The target is the carrier domain of the hybrid PKS-NRPS synthetase pydA from Acremonium sp.: TQLTEAESELAQIWKDVLPQQLQEVHLIDGASDFFQVGGNSMLLIELRRLVASRLQVDIPLLRLFESSTLGAMAAVIQDLS

The starting binder is an antibody Fv: VH: QVQLQESGPGLVKPSETLSLTCTVSGFSISDNNWHWVRQAPGKGLEWLGVILKSGSTYYNTPFTSRLTISVDTSKNQFSLKLSSVTAADTAVYYCARQFLTKFDHWGQGTLVTVSS VL: EIVLTQSPDFQSVTPKEKVTITCRASQSVGANLHWYQQKPDQSPKLLIKHASYLESGIPSRFSGSGSGTDFTLTINSLEAEDAATYYCQQASRESGTFGQGTKLEIK

Residues are numbered sequentially along each chain, and binder residues are labelled heavy or light. None of these binders has been made or tested, so all structures and outcomes are predictions.

The site is mostly helical. On its acidic side, target E5 forms a salt bridge with heavy R97, while target E9 pairs with heavy K102 and light K49 and hydrogen-bonds to light H50. Heavy F99, L100 and T101, in CDR-H3, lie across a surface that includes target A6, L55, Q56 and Q78. Light Y53 reaches target Q12, D16 and R54, and heavy K53 hydrogen-bonds to the backbone near the target's C-terminus.

The first variant is heavy L100F + light Y53T. The leucine rests against target E9 and L55, while the tyrosine lies against target Q12 and R54 and hydrogen-bonds to D16 and R54. Against the target, this form is predicted to perform far worse than the starting design. It has no reliable bound structure, so its contacts cannot be read. Threonine is probably too short to replace the tyrosine, but a paired change cannot tell us what either mutation does alone.

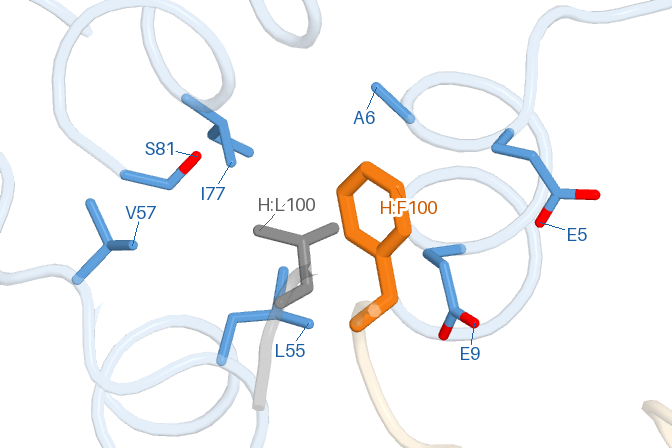
Heavy L100F is shown near target E9, L55, V57 and I77, with the old side chain gray, the new one orange and target residues blue. Throughout, dashed lines are the polar contacts of just the one model drawn; the text goes by what most predictions agree on, which may be fewer bonds.

Next comes heavy F27H + light K49Y. The phenylalanine, in CDR-H1, only grazes target E5, and the framework lysine forms a salt bridge with target E9. Assuming the binder acquires both, the complex is expected to be much less stable. No dependable placement emerges. Losing a positive charge beside the glutamate is a plausible cause, though the heavy-chain mutation may contribute.

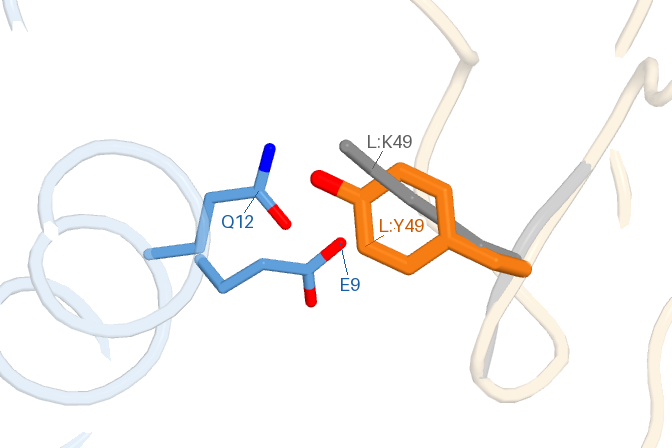
Light K49Y is shown with target E9 and Q12, the variant overlaid on the earlier design's pose.

Heavy T101M + H105L alters CDR-H3, where the threonine sits against target Q56 and the histidine brushes target E5. Following these mutations, the binder is predicted to hold the target less tightly. Its position is uncertain, and contacts offer no explanation. The longer methionine might fit poorly, or either mutation might disturb the loop.

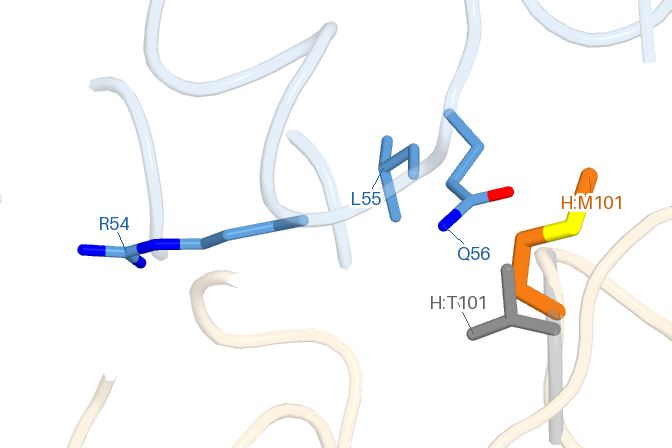
Heavy T101M is shown with target R54, L55 and Q56.

Heavy S28P + light Y53R changes a CDR-H1 serine with no lasting target contact and the CDR-L2 tyrosine that meets target Q12, D16 and R54. Under this pair, predicted binding is far worse, and the starting design remains the best so far. The bound arrangement is unresolved. Arginine could in principle pair with target D16, but it lacks the ring and brings positive charge near target R54. Proline may also distort its own loop.

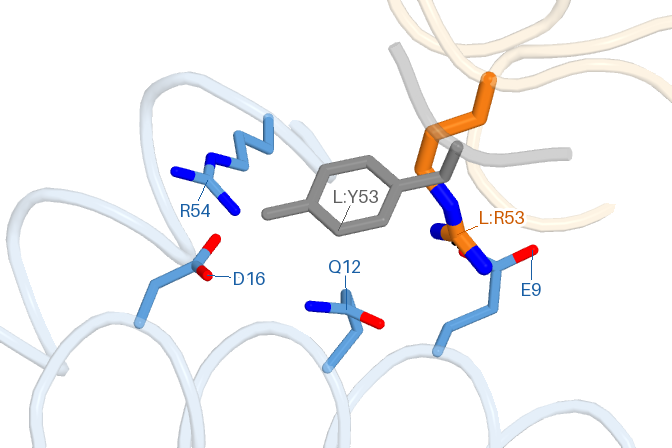
Light Y53R is shown with target E9, Q12, D16 and R54.

Heavy L100F now appears alone, replacing the leucine that touches target E9 and L55. This form is predicted to perform better against the target, and it becomes the best design so far. The ring keeps both contacts and extends to target V57, I77, Q78 and S81, while neighbouring heavy F99 gains contact with target E9. Phenylalanine seems to fill a largely nonpolar patch that leucine only partly covers. This also points to light Y53T as the likely liability in the first variant.

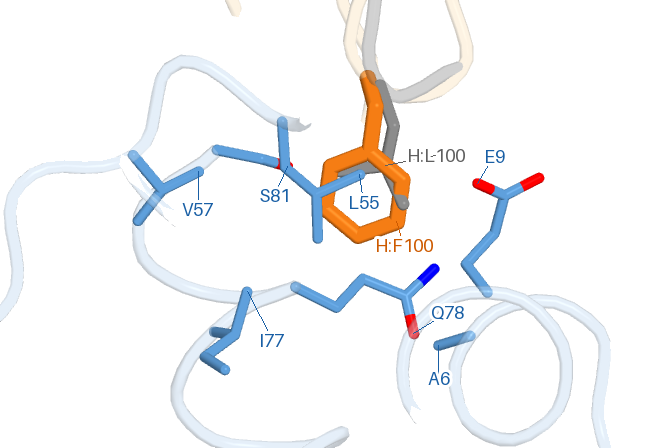
Heavy L100F is shown with target E9, L55, V57, I77, Q78 and S81.

With heavy F100 carried forward, the next variant is light A31E + Y53T. The CDR-L1 alanine has no regular partner, and the tyrosine now lies against target Q12 and hydrogen-bonds to D16. With both mutations, the complex is expected to be less stable. The binder sits differently: light E31 hydrogen-bonds to target Q12 and forms a salt bridge with K15, while light T53 makes no lasting contact. The new interactions apparently fail to repay the loss of the tyrosine.

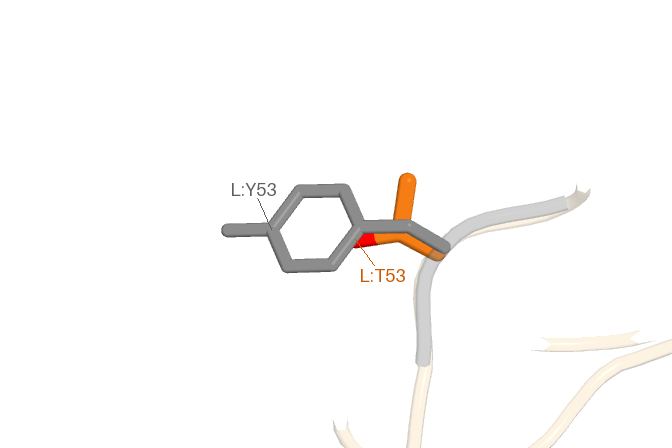
Light Y53T is shown with the old binder overlaid on the new pose and no target residue near enough to draw.

Heavy K102Y replaces the CDR-H3 lysine that forms a salt bridge with target E9. Following this mutation, the binder is predicted to bind much less tightly, and it cannot be placed with confidence. Here a single mutation accounts for the result. A bulky, neutral ring presumably cannot stand in for the charge, even with light K49 still available to the same glutamate.

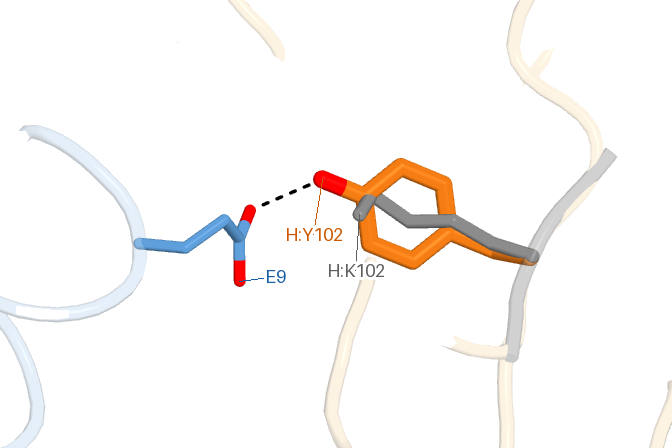
Heavy K102Y is shown with target E9.

In heavy N33Q + R97Y, the CDR-H1 asparagine only skims target S81, whereas the CDR-H3 arginine pairs with target E5. Under these mutations, computed binding is far worse, with no trustworthy structure to inspect. The lost salt bridge is the likelier cause, although its effect is not separated from that of the glutamine.

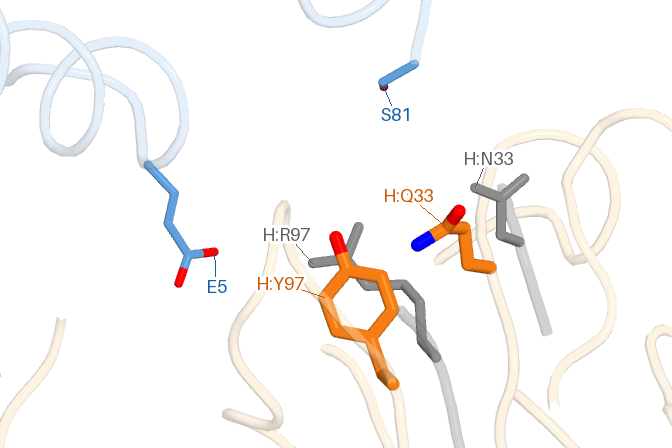
Heavy N33Q + R97Y is shown with target E5 and S81.

Light K49H changes only the framework lysine paired with target E9. Against the target, this form is predicted to perform worse than the best design so far. Histidine, shorter and mostly uncharged, makes only glancing contact with target E9 and Q12. Light H50 also loses its hydrogen bond to target E9, and light R93 leaves target S81. Heavy F100 gains contact with target A6, and light H50 with target R54, but this packing seems a poor trade for the polar network.

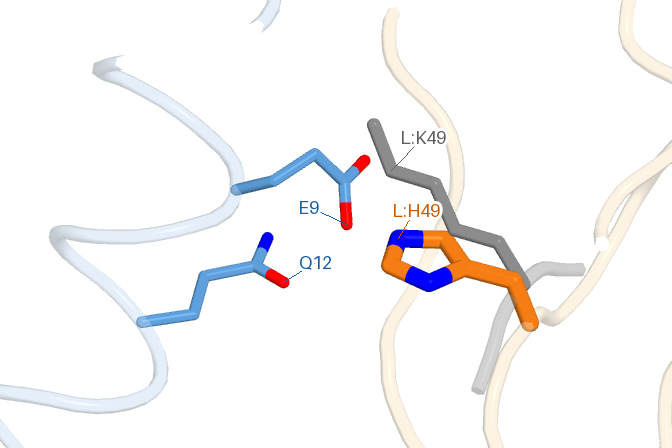
Light K49H is shown with target E9 and Q12.

Light N32A + H50K changes a CDR-L1 asparagine that lightly touches target S53, R54 and Q56, and the CDR-L2 histidine that hydrogen-bonds to target E9. Assuming the binder acquires both, the modelled complex is far less stable, and its geometry is uncertain. Extra positive charge near a glutamate is apparently not enough. The histidine's shape may matter, as may the asparagine.

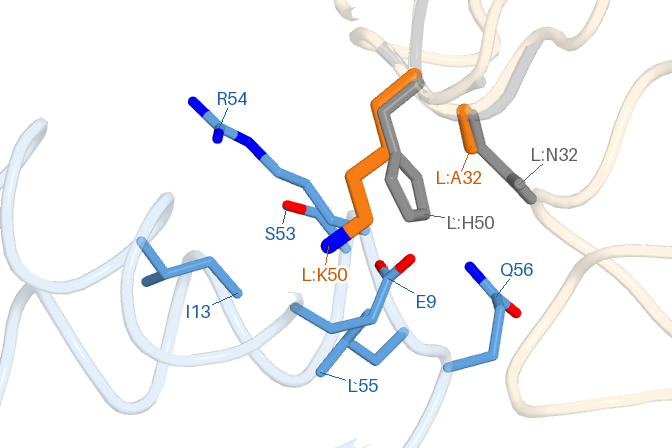
Light N32A + H50K is shown with target E9, S53, R54 and Q56, the variant overlaid on the earlier design's pose.

Heavy F100Y + T101S adds a hydroxyl to the ring lying on target L55, V57 and I77, and removes a methyl from the residue against target Q56. Following these mutations, the binder is expected to bind far less tightly. No clear binding mode emerges. Burying a hydroxyl in a nonpolar patch could be costly, and serine may support the loop less well.

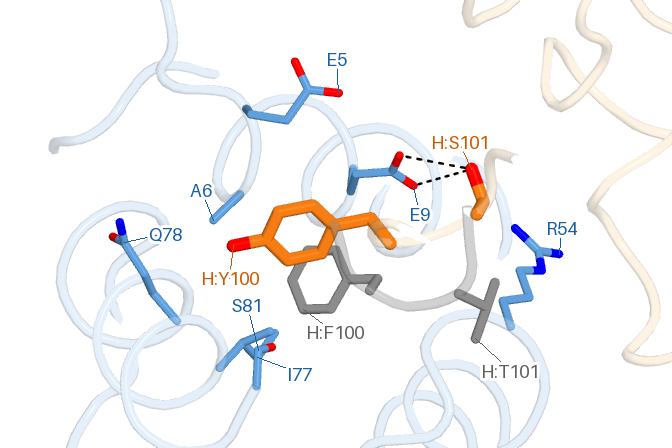
Heavy F100Y + T101S is shown with target A6, E9, R54, I77 and Q78.

Light H50F exchanges the histidine bonded to target E9 for another aromatic residue. Under this mutation alone, predicted binding is far worse, and the new contacts cannot be assigned. Phenylalanine's ring cannot donate that hydrogen bond, which suggests that the position needs a well-placed polar group.

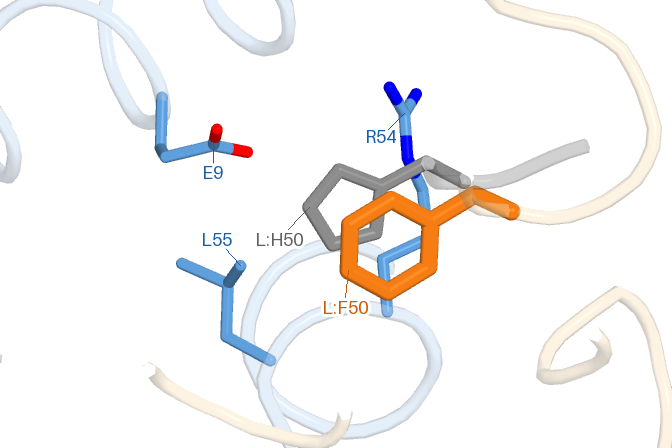
Light H50F is shown with target E9, R54 and L55.

Heavy F100W + light R93Q enlarges the ring on the target's L55, V57 and I77 patch and replaces a CDR-L3 arginine resting on target S81. This form is predicted to perform far worse than the best design so far, with no settled position on the target. Tryptophan may be too large for the space, though the arginine's loss cannot be excluded as a cause.

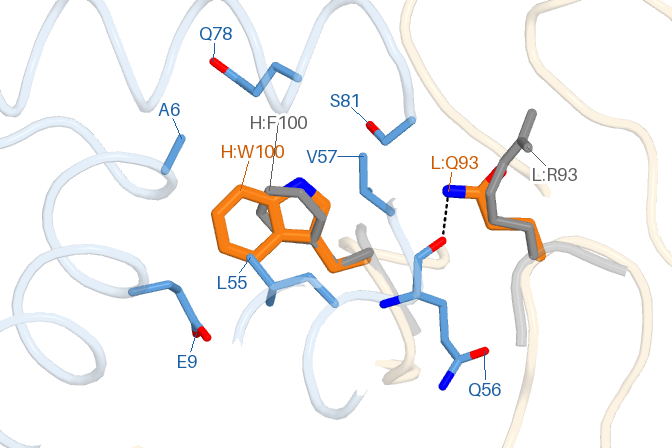
Heavy F100W + light R93Q is shown with target E9, L55, V57, Q78 and S81.

Heavy L52Y + light A91H changes a CDR-H2 leucine with no persistent target contact and a CDR-L3 alanine that grazes target Q56. With both, the complex is expected to be more stable, and this becomes the best design so far. The tyrosine still has no regular partner, the histidine only grazes target Q56, and light R93 loses its contact with target S81. These contacts do not explain the gain. The larger side chains might brace the binding loops, but neither can be credited alone.

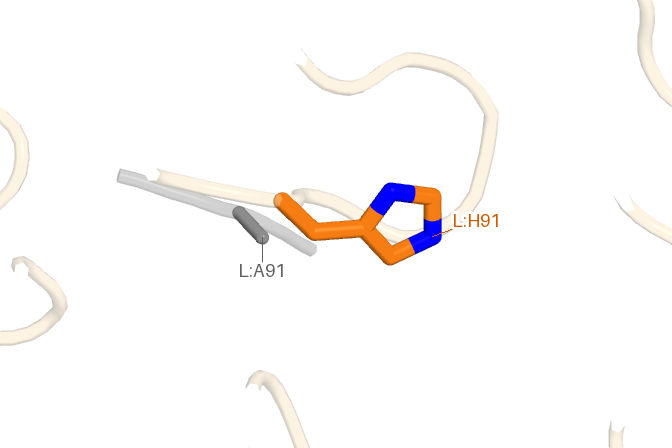
Light A91H is shown with no target residue near enough to draw.

On that new background comes heavy F100S + light H50R. The phenylalanine covers the target's nonpolar patch, and the histidine hydrogen-bonds to target E9. Following these mutations, the binder is predicted to bind much less tightly, and no convincing arrangement is found. Serine probably leaves the patch uncovered, while arginine may be too long to reproduce the histidine's bond.

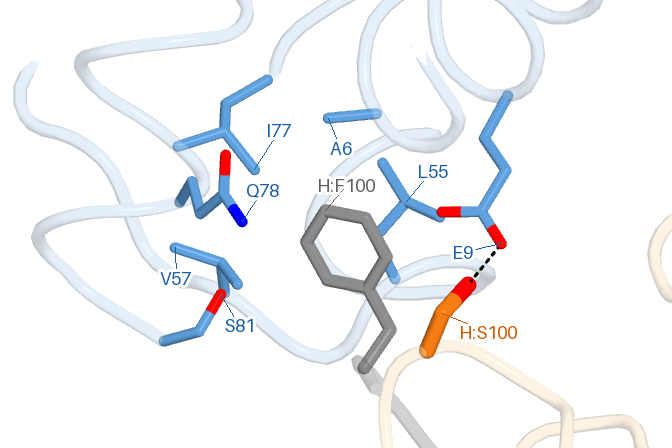
Heavy F100S is shown with target E9, L55, V57 and I77.

Heavy D104P + light G96T replaces a CDR-H3 aspartate lying close to the like charge of target E5, and a CDR-L3 glycine with no lasting target contact. Under this pair, predicted binding is better, and both mutations are kept. Neither new residue makes steady contact with the target. Relief of charge repulsion is a reasonable inference, although either mutation could also stiffen its loop.

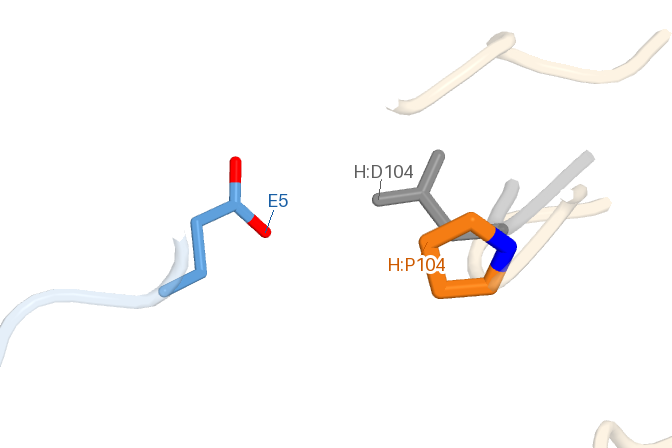
Heavy D104P is shown with target E5.

The best design overall carries heavy L52Y + L100F + D104P and light A91H + G96T. It is predicted to bind far better than the start, and its interface is modelled with confidence.

Its sequence is: VH: QVQLQESGPGLVKPSETLSLTCTVSGFSISDNNWHWVRQAPGKGLEWLGVIYKSGSTYYNTPFTSRLTISVDTSKNQFSLKLSSVTAADTAVYYCARQFFTKFPHWGQGTLVTVSS VL: EIVLTQSPDFQSVTPKEKVTITCRASQSVGANLHWYQQKPDQSPKLLIKHASYLESGIPSRFSGSGSGTDFTLTINSLEAEDAATYYCQQHSRESTTFGQGTKLEIK

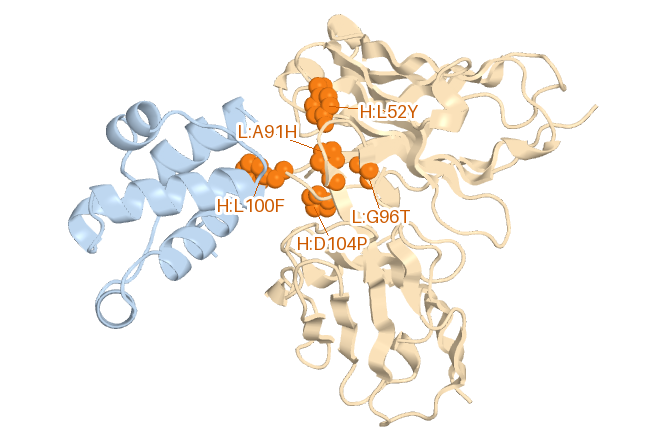
The final complex is shown with the target pale blue, the binder pale orange and side chains that differ from the start as orange spheres.

For this target, the predictions favor a nonpolar centre flanked by well-placed polar partners. Heavy position 100 does best with phenylalanine against target L55, V57 and I77, with heavy F99 and T101 packing alongside. Leucine covers less, and tyrosine, tryptophan and serine all fare poorly, though each appears only with a second mutation. The acidic side calls for positive charge from heavy R97 at target E5 and from heavy K102 and light K49 at target E9, together with the hydrogen bond from light H50.

Around the edge, the predictions favor keeping light Y53 against target Q12 and D16. In the final model, heavy K53 hydrogen-bonds to the backbone of target Q78, D79 and S81, light N32 does so at target S53 and R54, and light H91 makes a backbone hydrogen bond with target Q56. The changes to avoid are trading salt bridges for neutral rings, replacing light H50 or Y53, and probably placing an acidic residue beside target E5.